Substitutions in an antibody Fv against a DUF2492 family protein

The target was a DUF2492 family protein: MSSIHGHEVLQMMLASGESFTTEQLISTIEARFGSAARFHTCSAENMTASMLVQFLSERGKFIPHDTGFTTSASKICQH

The starting Fv, numbered sequentially along each chain, was: VH: QVQLVQSGAEVKKPGASVKVSCKAFGYTFTSYAIHWVRQAPGQGLEWVGWINPRDGRTNYAQKFQGRVTMTRDTSISTAYMELSRLRSDDTAVYYCARLIVVLLAEDIWGQGTMVTVSS VL: DIQMTQSPSSVSASVGDRVTIACRASESVSSNLNWYQQRPGKAPQLLIYAASNLQSGVPSRFSGSGSGTDFTLTINSLQPEDFATYYCQQVYSLPLTFGGGTKLEIK

Here is the predicted structure of the unmutated complex.
């Protein structure tokens, strides 16, 4: 199975205009890419959806709001 | 029943502004983004932007940046799109819609609002 | 911005025909592509989401395929109610651009 880059998830969030809880985002990623899918970034590999969401959160890729989080174009473009 | 109901047709002169309303029924208004899409007579569909009703965040297509403002009033489950400095080529039907981008729900489109800009 | 090119711009066909409509993106949109049907004077209605998933209530004679840059909508055994305009839309990258449309007319 090919690995999916984490920026695909950030791009998906931005295009949608939606806010996500952690549970909603994990469920959405699994529905979109499959529950067996694996994810990577430049500095991490072989992550589940749950691990990816935590990784992106720890790297400051999400913007928190009252009942969830979003992302922005500037977060996707960061190197 | 789940629906989006828009305000009625508008006739405007060049240089004026128009504000179109879009009221949601039958679902939790703050759970889904509202997208605005327009269609000039006899032409295709053009995405204008989205608003997140929960927090008011917006994103506009570059073409409309500086002329469009999207807002909402969550107490009445209503989204608004205001377009300023109107030109004749802004004549179009303006739709609000709940689109399927990420969340798996049915798409819902308003009935459309005709905005006619003529001198 | 990602440009979406539909072809043909119009097609003339008879009831019972098989029709294919193409949509090409100027850069990869993965599988983030929706197909819509629009009848005259009406709002668009979703047929296909994520390139190949049939929306609930849409007849099985509609199908979608493709990924990346090249996508196809197929209508098997055309029915009288299928004469409408069809649009693709990429939902990958803002702004969420539409194809120019394909008008399906009765022969």
């Amino acid at each position: 199975m090919s690995s999916i880059h984490g920026h695909e998830v950030l791009q998906m969030m931005l295009a949608s205009g939606e806010s996500f809880t952690t549970e909603q985002l994990i469920s959405t990623i699994e529905a979109r890419f499959g529950s067996a899918a694996r994810f990577h970034t430049c500095s991490a590999e072989n992550m589940t959806a749950s691990m990816l969401v935590q990784f992106l959160s720890e790297r400051g890729k999400f913007i928190p709001h009252d009942t969830g989080f979003t992302t922005s174009a500037s977060k996707i473009c960061q190197h | 029943q789940v629906q989006l109901v828009q305000s009625g047709a508008e006739v405007k002169k060049p240089g004026a502004s128009v504000k179109v309303s879009c009221k949601a029924f039958g679902y939790t208004f703050t759970s889904y983004a509202i997208h605005w899409v327009r269609q000039a007579p006899g032409q295709g569909l053009e995405w204008v932007g989205w608003i997140n009703p929960r927090d008011g965040r917006t994103n506009y297509a570059q073409k409309f940046q500086g002329r469009v403002t999207m807002t909402r009033d969550t107490s009445i489950s209503t989204a608004y799109m205001e377009l300023s400095r109107l030109r004749s080529d802004d004549t179009a039907v303006y739709y609000c819609a709940r689109l399927i981008v990420v969340l798996l729900a049915e798409d819902i489109w308003g009935q459309g609002t005709m905005v006619t800009v003529s001198s | 911005d990602i440009q979406m090119t539909q072809s043909p711009s119009s097609v003339s066909a008879s009831v019972g025909d098989r029709v294919t409509i193409a949509c090409r993106a100027s850069e990869s949109v993965s599988s983030n592509l929706n197909w819509y049907q629009q009848r005259p004077g009406k709002a668009p209605q979703l047929l296909i989401y994520a390139a190949s998933n049939l929306q609930s209530g849409v007849p099985s004679r509609f199908s979608g395929s493709g990924s990346g840059t090249d996508f196809t909508l197929t209508i098997n055994s055309l029915q009288p109610e299928d004469f409408a305009t069809y649009y693709c839309q990429q939902v990958y990258s803002l702004p969420l651009t539409f194809g120019g449309g394909t008008k399906l007319e009765i022969k």

Every structure and outcome here reflects a computed view of the interface, and none was measured in a laboratory.

Trial 1. With VH Tyr32 to Phe, VH His35 to Tyr and VL Val91 to Phe engineered into the starting design, the target was predicted to find it a far looser partner. The original residues had only grazed the target: VH Tyr32 at Glu18, VH His35 at Ala15 and Ser16, and VL Val91 at Ala15. The variant could not be placed reliably. Larger rings may have crowded the helix end at target Ala15 and Ser16, although no substitution was tested alone.

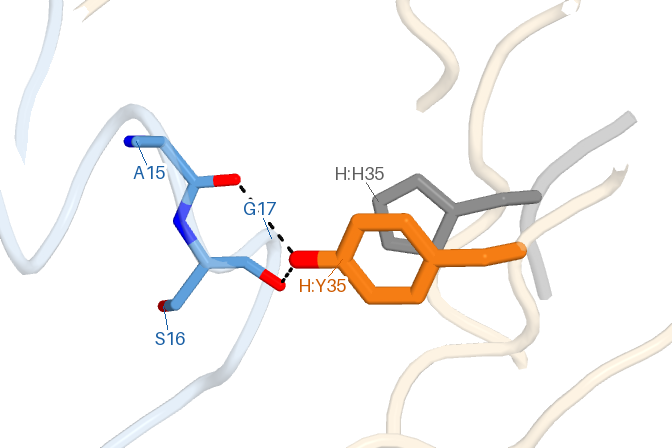
VH His35 to Tyr beside target Ala15, Ser16 and Gly17, with the old side chain gray, the new one orange and target residues blue. The close-ups each come from a single predicted structure, whose polar contacts are dashed; some don't hold up in repeat predictions, and the text doesn't count them.

Trial 2. The call for VH Arg54 to Ile, VL Tyr92 to Ser and VL Ser93 to Thr was that predicted binding fell far below that of the starting design. VH Arg54 had hydrogen-bonded to target Thr67. VL Tyr92 had rested against target Gln11 and bonded to it through its own backbone, while VL Ser93 hardly reached that residue. No dependable complex emerged, perhaps because a hydrogen-bond donor and a broad ring were removed together.

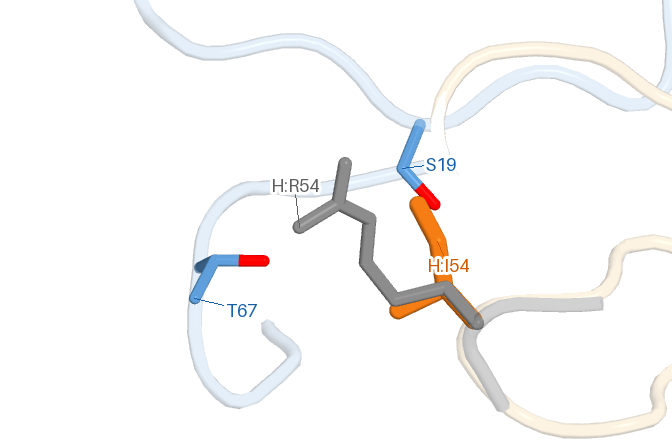
VH Arg54 to Ile, laid onto the earlier design's pose, beside target Ser19 and Thr67.

Trial 3. VH Tyr32 to Phe, His35 to Gly and Asp55 to Ser were flagged in prediction as probably far looser than the starting design, which remained the best design so far. VH Asp55 had hydrogen-bonded to target His65, whereas the other two residues had made only glancing contact. The variant's position was uncertain. Serine may have been too short to replace the carboxylate, and glycine may have left a cavity.

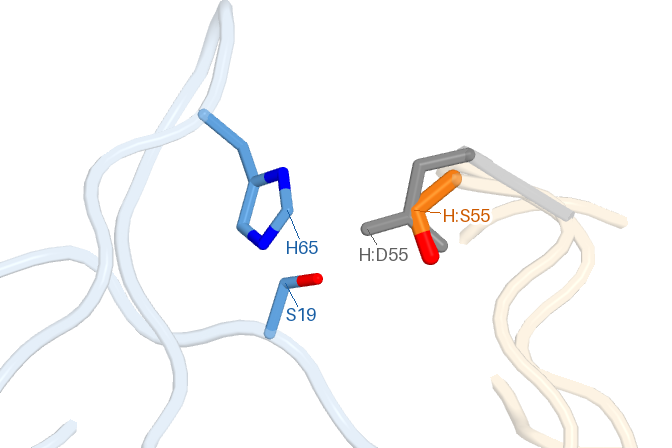
VH Asp55 to Ser, laid onto the earlier design's pose, beside target Ser19 and His65.

Trial 4. Once VH Trp50 to Tyr and VL Ser93 to Tyr were built in, the target was expected to find the Fv a tighter partner. In CDR-H2, Tyr50 kept the tryptophan's hydrogen bond to the backbone of target Leu14 and its contact with Gly17, and also met Ser16. In CDR-L3, Tyr93 lay against target Gln11, which serine had only brushed. Elsewhere, VH Arg57 bonded to the backbone of target Gly17, and VH Leu103 reached target Phe20 and Gln24. Either ring may have improved the fit, and both were carried forward.

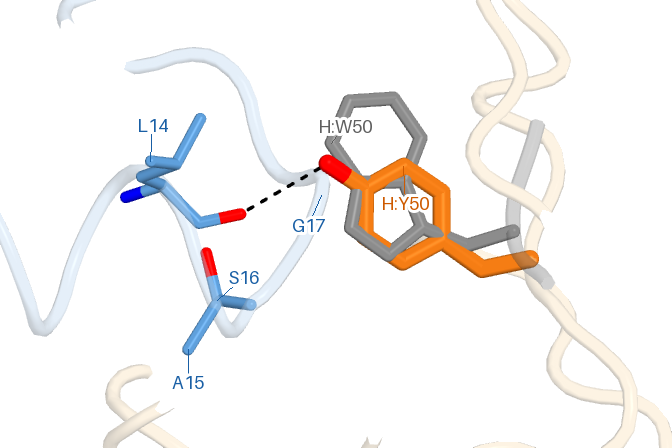
VH Trp50 to Tyr beside target Leu14, Ala15, Ser16 and Gly17.

Trial 5. For VH Arg57 to Leu and Glu106 to Phe, the computed call was that binding went up. VH residue 57 traded its hydrogen bond to the target Gly17 backbone for packing against His65, while residue 106 in CDR-H3 had no lasting target contact in either form. VH Leu99 gained target Ser16, and VH Val101 exchanged target Ala15 and Arg32 for Met12 and Glu18. VH Arg54 lost its bond to target Thr67. The benefit may have come indirectly, from a resettled CDR-H3. Both substitutions were kept.

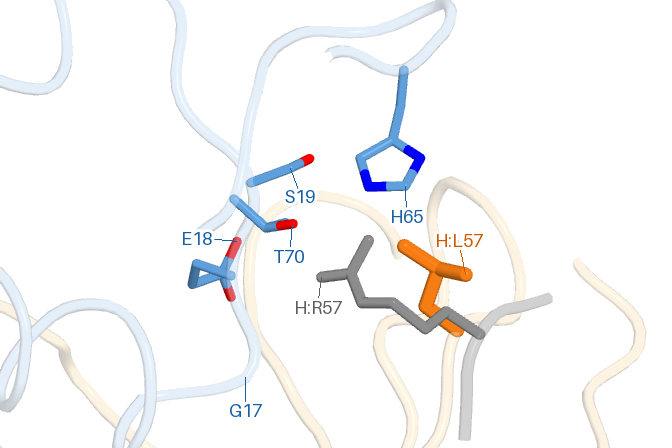
VH Arg57 to Leu beside target Gly17, Glu18, Ser19, His65 and Thr70.

Trial 6. Prediction flagged VH Val102 to Pro with VL Tyr92 to Arg as probably looser than the best design so far. Proline preserved valine's contact with target Ala31 and its main-chain hydrogen bond to Arg32. VL Arg92 stayed against target Gln11 and formed a salt bridge with Glu8, to which VL Asn32 also bonded. The backbone of VH Ala33 lost its bond to target Glu18, but on balance the contacts did not explain the decline.

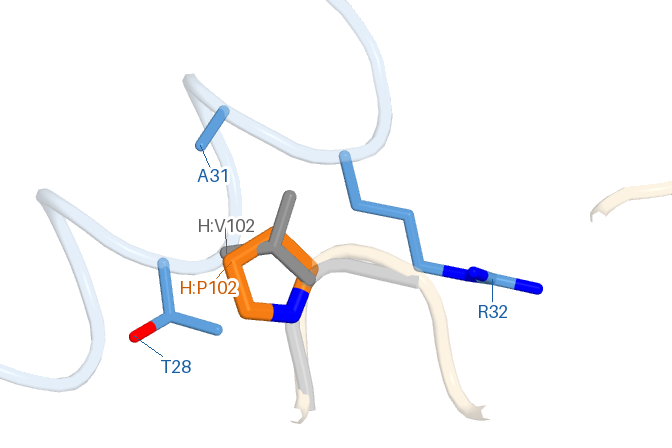
VH Val102 to Pro beside target Thr28, Ala31 and Arg32.

Trial 7. With VH Leu103 to Gln and VL Asn32 to Met introduced, the target was predicted to find the Fv a looser partner. VH residue 103 bonded to target Arg32 through its backbone both before and after. VL Met32 gave up asparagine's hydrogen bond to target Arg32 and leaned on Glu8 and Gln11 instead. Contacts around target Ala15 to Glu18 also shifted, and VH Ala33 lost its hold there. A polar amide plausibly suited the target's arginine better than a thioether did.

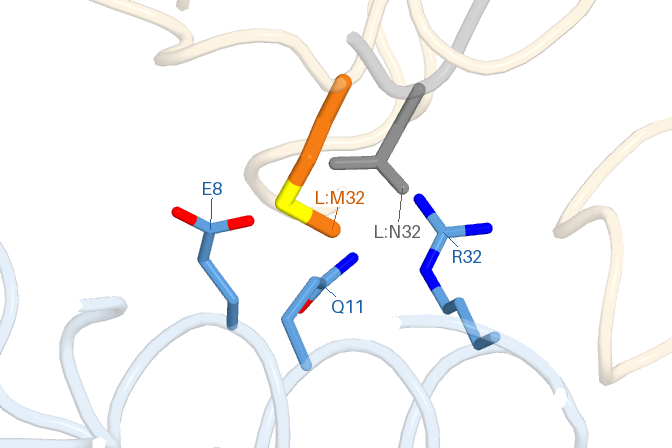
VL Asn32 to Met beside target Glu8, Gln11 and Arg32.

Trial 8. The call for VH Ala33 to Val and Tyr50 to Trp was that modelled binding went down. Both new residues still touched target Gly17, but hydrogen bonds disappeared between the backbone of VH residue 33 and target Glu18, between VH residue 50 and the target Leu14 backbone, and between VH His35 and the target Ser16 backbone. Together with trial 4, this suggested that tyrosine fitted the helix end better than the bulkier tryptophan, though neither trial isolated it.

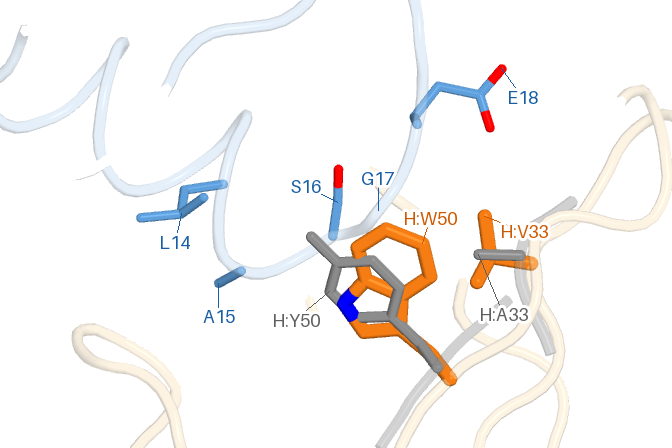
VH Tyr50 to Trp and Ala33 to Val beside target Leu14 through Glu18.

Trial 9. VH Tyr50 to Leu and VL Tyr92 to Thr were flagged as likely to give far looser predicted binding than the best design so far. Leucine kept contact with target Gly17 but had no hydroxyl to offer the Leu14 backbone. Threonine retained target Gln11 and lost Glu8. VH His35 and Leu104 also lost their interactions with target Ser16, although VH Asn52 gained packing against target Gly17. The smaller side chains probably could not cover the surface that the rings had.

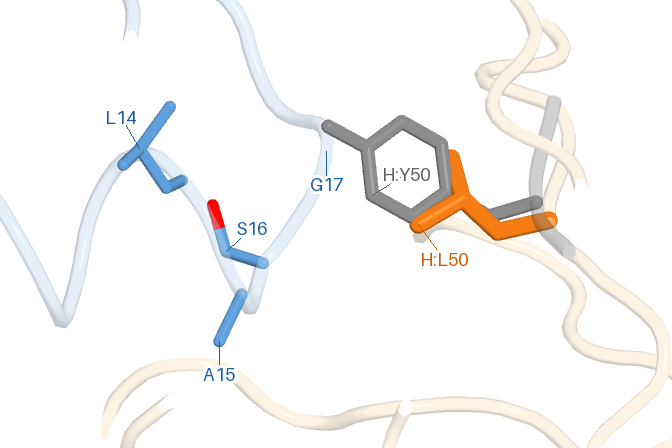
VH Tyr50 to Leu beside target Leu14, Ala15, Ser16 and Gly17.

Trial 10. Given VH Ser31 to Arg and VL Ala50 to Trp, the Fv was expected to be a looser partner for the target. VH Arg31, like the serine, only skimmed target Glu18 and formed no salt bridge. In CDR-L2, tryptophan lay against target Arg32 and Phe33, where alanine had scarcely reached Arg32. Added contact thus brought no net benefit, and the contacts left the loss unexplained.

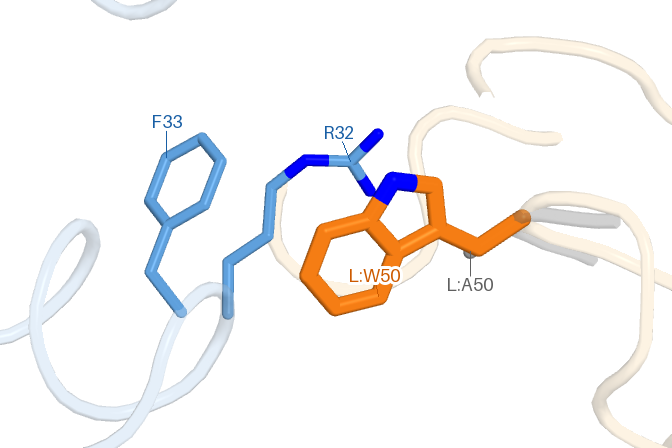
VL Ala50 to Trp beside target Arg32 and Phe33.

Trial 11. For VH His35 to Leu and Tyr50 to Leu, the call was that predicted binding went sharply down. The histidine had hydrogen-bonded to the backbone of target Ser16, and the tyrosine to that of Leu14. The variant had no trustworthy placement. A helix end exposes backbone groups that favor polar partners, so replacing both polar rings with leucine probably spoiled shape and chemistry at once.

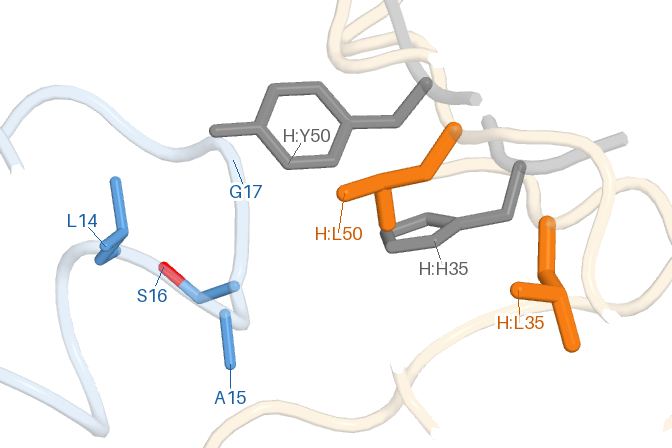
VH Tyr50 to Leu and His35 to Leu beside target Leu14 through Gly17.

Trial 12. Prediction flagged VH Leu99 to Tyr, VH Leu104 to Phe and VL Leu94 to Val as probably much looser than the best design so far. VH Leu99 had sat against target Ser16, VH Leu104 against Met12, Ser16 and Arg32, and VL Leu94 against Leu14 and Ala15. No reliable arrangement was found for the variant. These leucines may have formed a close-fitting layer that could not absorb larger rings or a shorter branch.

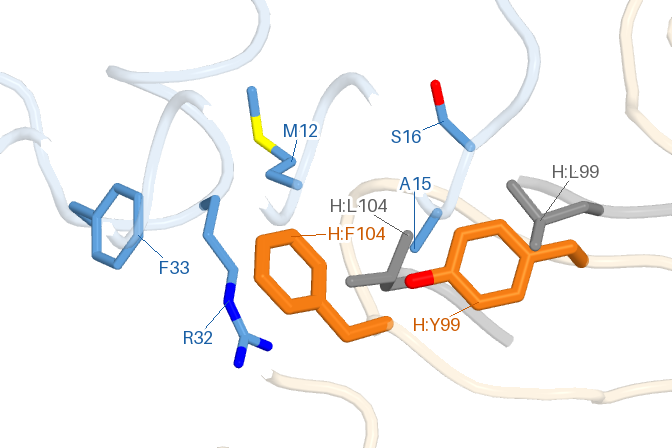
VH Leu104 to Phe and Leu99 to Tyr beside target Met12, Ala15, Ser16, Arg32 and Phe33.

Trial 13. With VH Arg54 to Tyr, VH Leu99 to Tyr and VL Ser30 to Arg engineered in, the target was predicted to find the Fv a far looser partner. In the best design so far, VH Arg54 formed a salt bridge with target Glu18, bonded to Ser19 and touched Thr67, while VL Ser30 bonded to target Glu8. The variant could not be positioned with confidence. Loss of this polar network was a possible cause, as was crowding of target Ser16 by VH Tyr99.

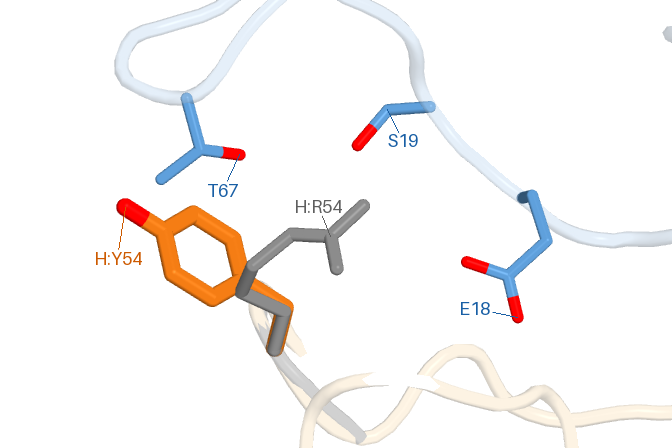
VH Arg54 to Tyr, laid onto the earlier design's pose, beside target Glu18, Ser19 and Thr67.

Trial 14. The call for VH Tyr32 to His and VL Tyr92 to Arg was that computed binding stayed about flat. VH residue 32 remained at the margin of target Glu18. As in trial 6, VL Arg92 kept target Gln11 and paired its charge with Glu8, which also gained a bond from VL Asn32. An exposed salt bridge carries a cost in displaced water, so it may merely have made up for the ring's lost packing. Neither substitution was kept.

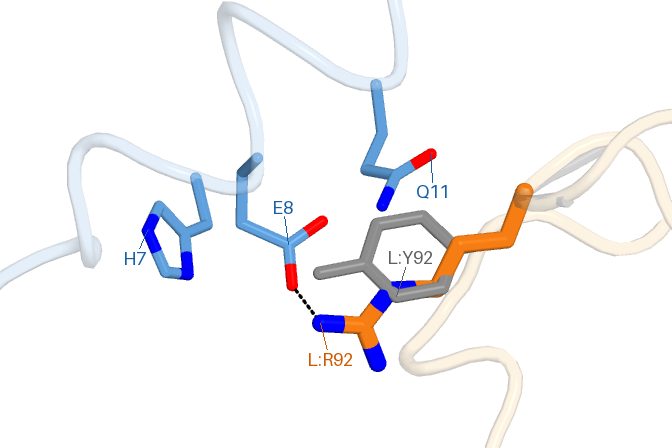
VL Tyr92 to Arg beside target His7, Glu8 and Gln11.

Trial 15. VH Tyr32 to His, Leu99 to Asn and Val102 to Pro were flagged as probably indistinguishable in predicted binding from the best design so far. VH His32 stayed peripheral, and VH Asn99 replaced packing against target Ser16 with a hydrogen bond to its backbone. VH Pro102 kept valine's interactions and added packing against target Arg32. VH Leu104 gained target Ala15 and VL Asn32 bonded to target Glu8, while VH Val101 lost target Met12. These roughly size-matched exchanges appeared to balance, and none was carried forward.

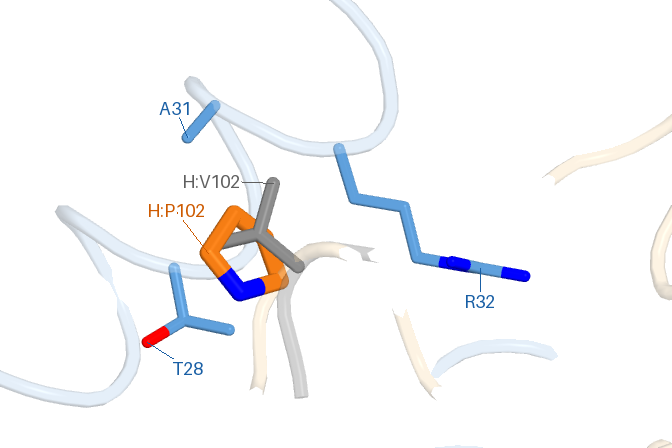
VH Val102 to Pro beside target Thr28, Ala31 and Arg32.

Trial 16. Once VH Ala33 to Val, VH Leu57 to Arg and VL Leu96 to Phe were built in, the target was expected to find the Fv a tighter partner. VH Val33 lay against target Gly17 and Glu18, without alanine's main-chain bond. The restored VH Arg57 bonded to the target Gly17 backbone and to His65, against which it also rested. VL Phe96 covered target Ala15, which leucine had only grazed, and VH Leu104 joined it there. These gains apparently outweighed the loss of the VH His35 and Tyr50 bonds to the target backbone and of VH Val101's contact with target Met12. Lost hydrogen bonds alone were therefore unlikely to explain trial 8. All three substitutions were kept.

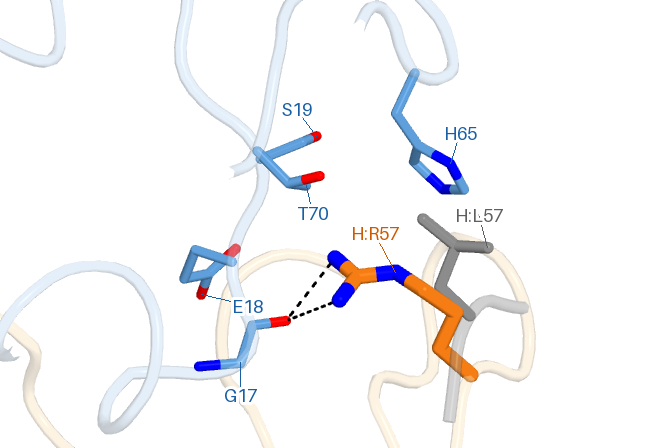
VH Leu57 to Arg beside target Gly17, Glu18, Ser19, His65 and Thr70.

Trial 17. For VH Asn52 to Asp and Leu99 to Ile, the call was that predicted binding went steeply down. Aspartate lost asparagine's hydrogen bond to the target Gly17 backbone, and isoleucine only brushed Ala15 and Ser16. VH Asp55 and Arg57 both let go of target His65, although VH Val101 gained target Met12 and Thr28. Aspartate lacks the amide's donor group and brought a negative charge near target Glu18, which may have unseated CDR-H2. Isoleucine's different branching could also have contributed.

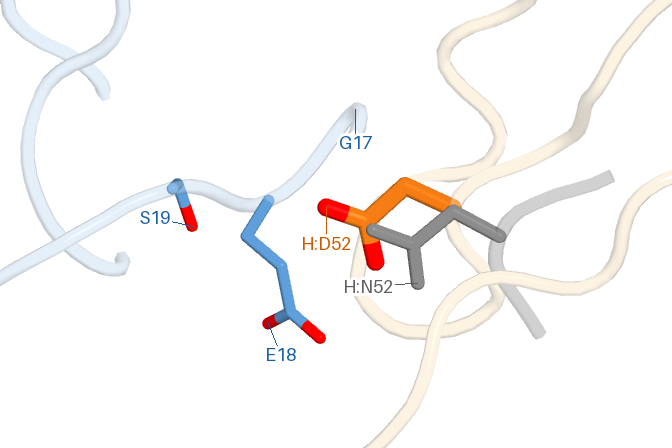
VH Asn52 to Asp beside target Gly17, Glu18 and Ser19.

The best design overall came from trial 16. It carried VH Ala33 to Val, Trp50 to Tyr and Glu106 to Phe, together with VL Ser93 to Tyr and Leu96 to Phe. Its interface was modelled with confidence, and it was predicted to bind far better than the starting design.

Its sequence was: VH: QVQLVQSGAEVKKPGASVKVSCKAFGYTFTSYVIHWVRQAPGQGLEWVGYINPRDGRTNYAQKFQGRVTMTRDTSISTAYMELSRLRSDDTAVYYCARLIVVLLAFDIWGQGTMVTVSS VL: DIQMTQSPSSVSASVGDRVTIACRASESVSSNLNWYQQRPGKAPQLLIYAASNLQSGVPSRFSGSGSGTDFTLTINSLQPEDFATYYCQQVYYLPFTFGGGTKLEIK

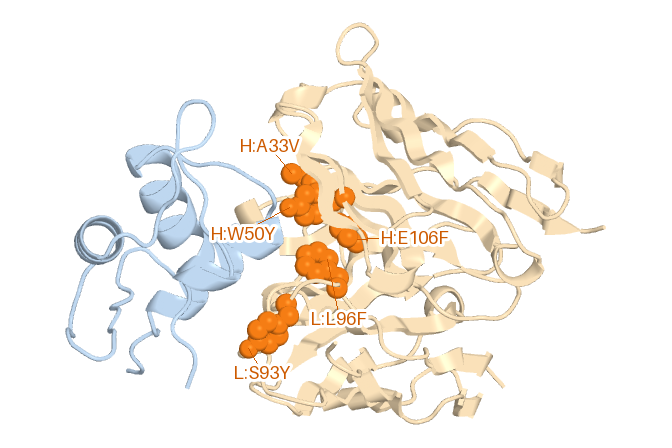
The whole final complex, with the target pale blue, the binder pale orange and the side chains that differ from the start as orange spheres.

The predictions favored a binder that closely enclosed the target's helix end and loop from Leu14 to Glu18. Because substitutions always came in groups, the preference at each position remained an inference. The favored arrangement had tyrosine at VH 50, a neutral amide at VH 52 and a small nonpolar residue at VH 33 around target Gly17. Aliphatic residues at VH 99, 101 and 104 and VL 94, with phenylalanine at VL 96, covered target Ala15 and Ser16, although asparagine was tolerated at VH 99.

Around that center, VH Asp55 and Arg57 supplied polar partners for target His65. The backbone of VH 102 and 103, along with VL Asn32, held target Arg32. VL Ser30 and the tyrosines at VL 92 and 93 engaged the helix face bearing target Glu8 and Gln11.

The predictions disfavored combinations that replaced VH His35 or Arg54, or that put leucine at VH 50, aspartate at VH 52, tyrosine or isoleucine at VH 99, or a small residue at VL 92. They appeared to reward close fit at the center more than an extra salt bridge or a large ring at the rim.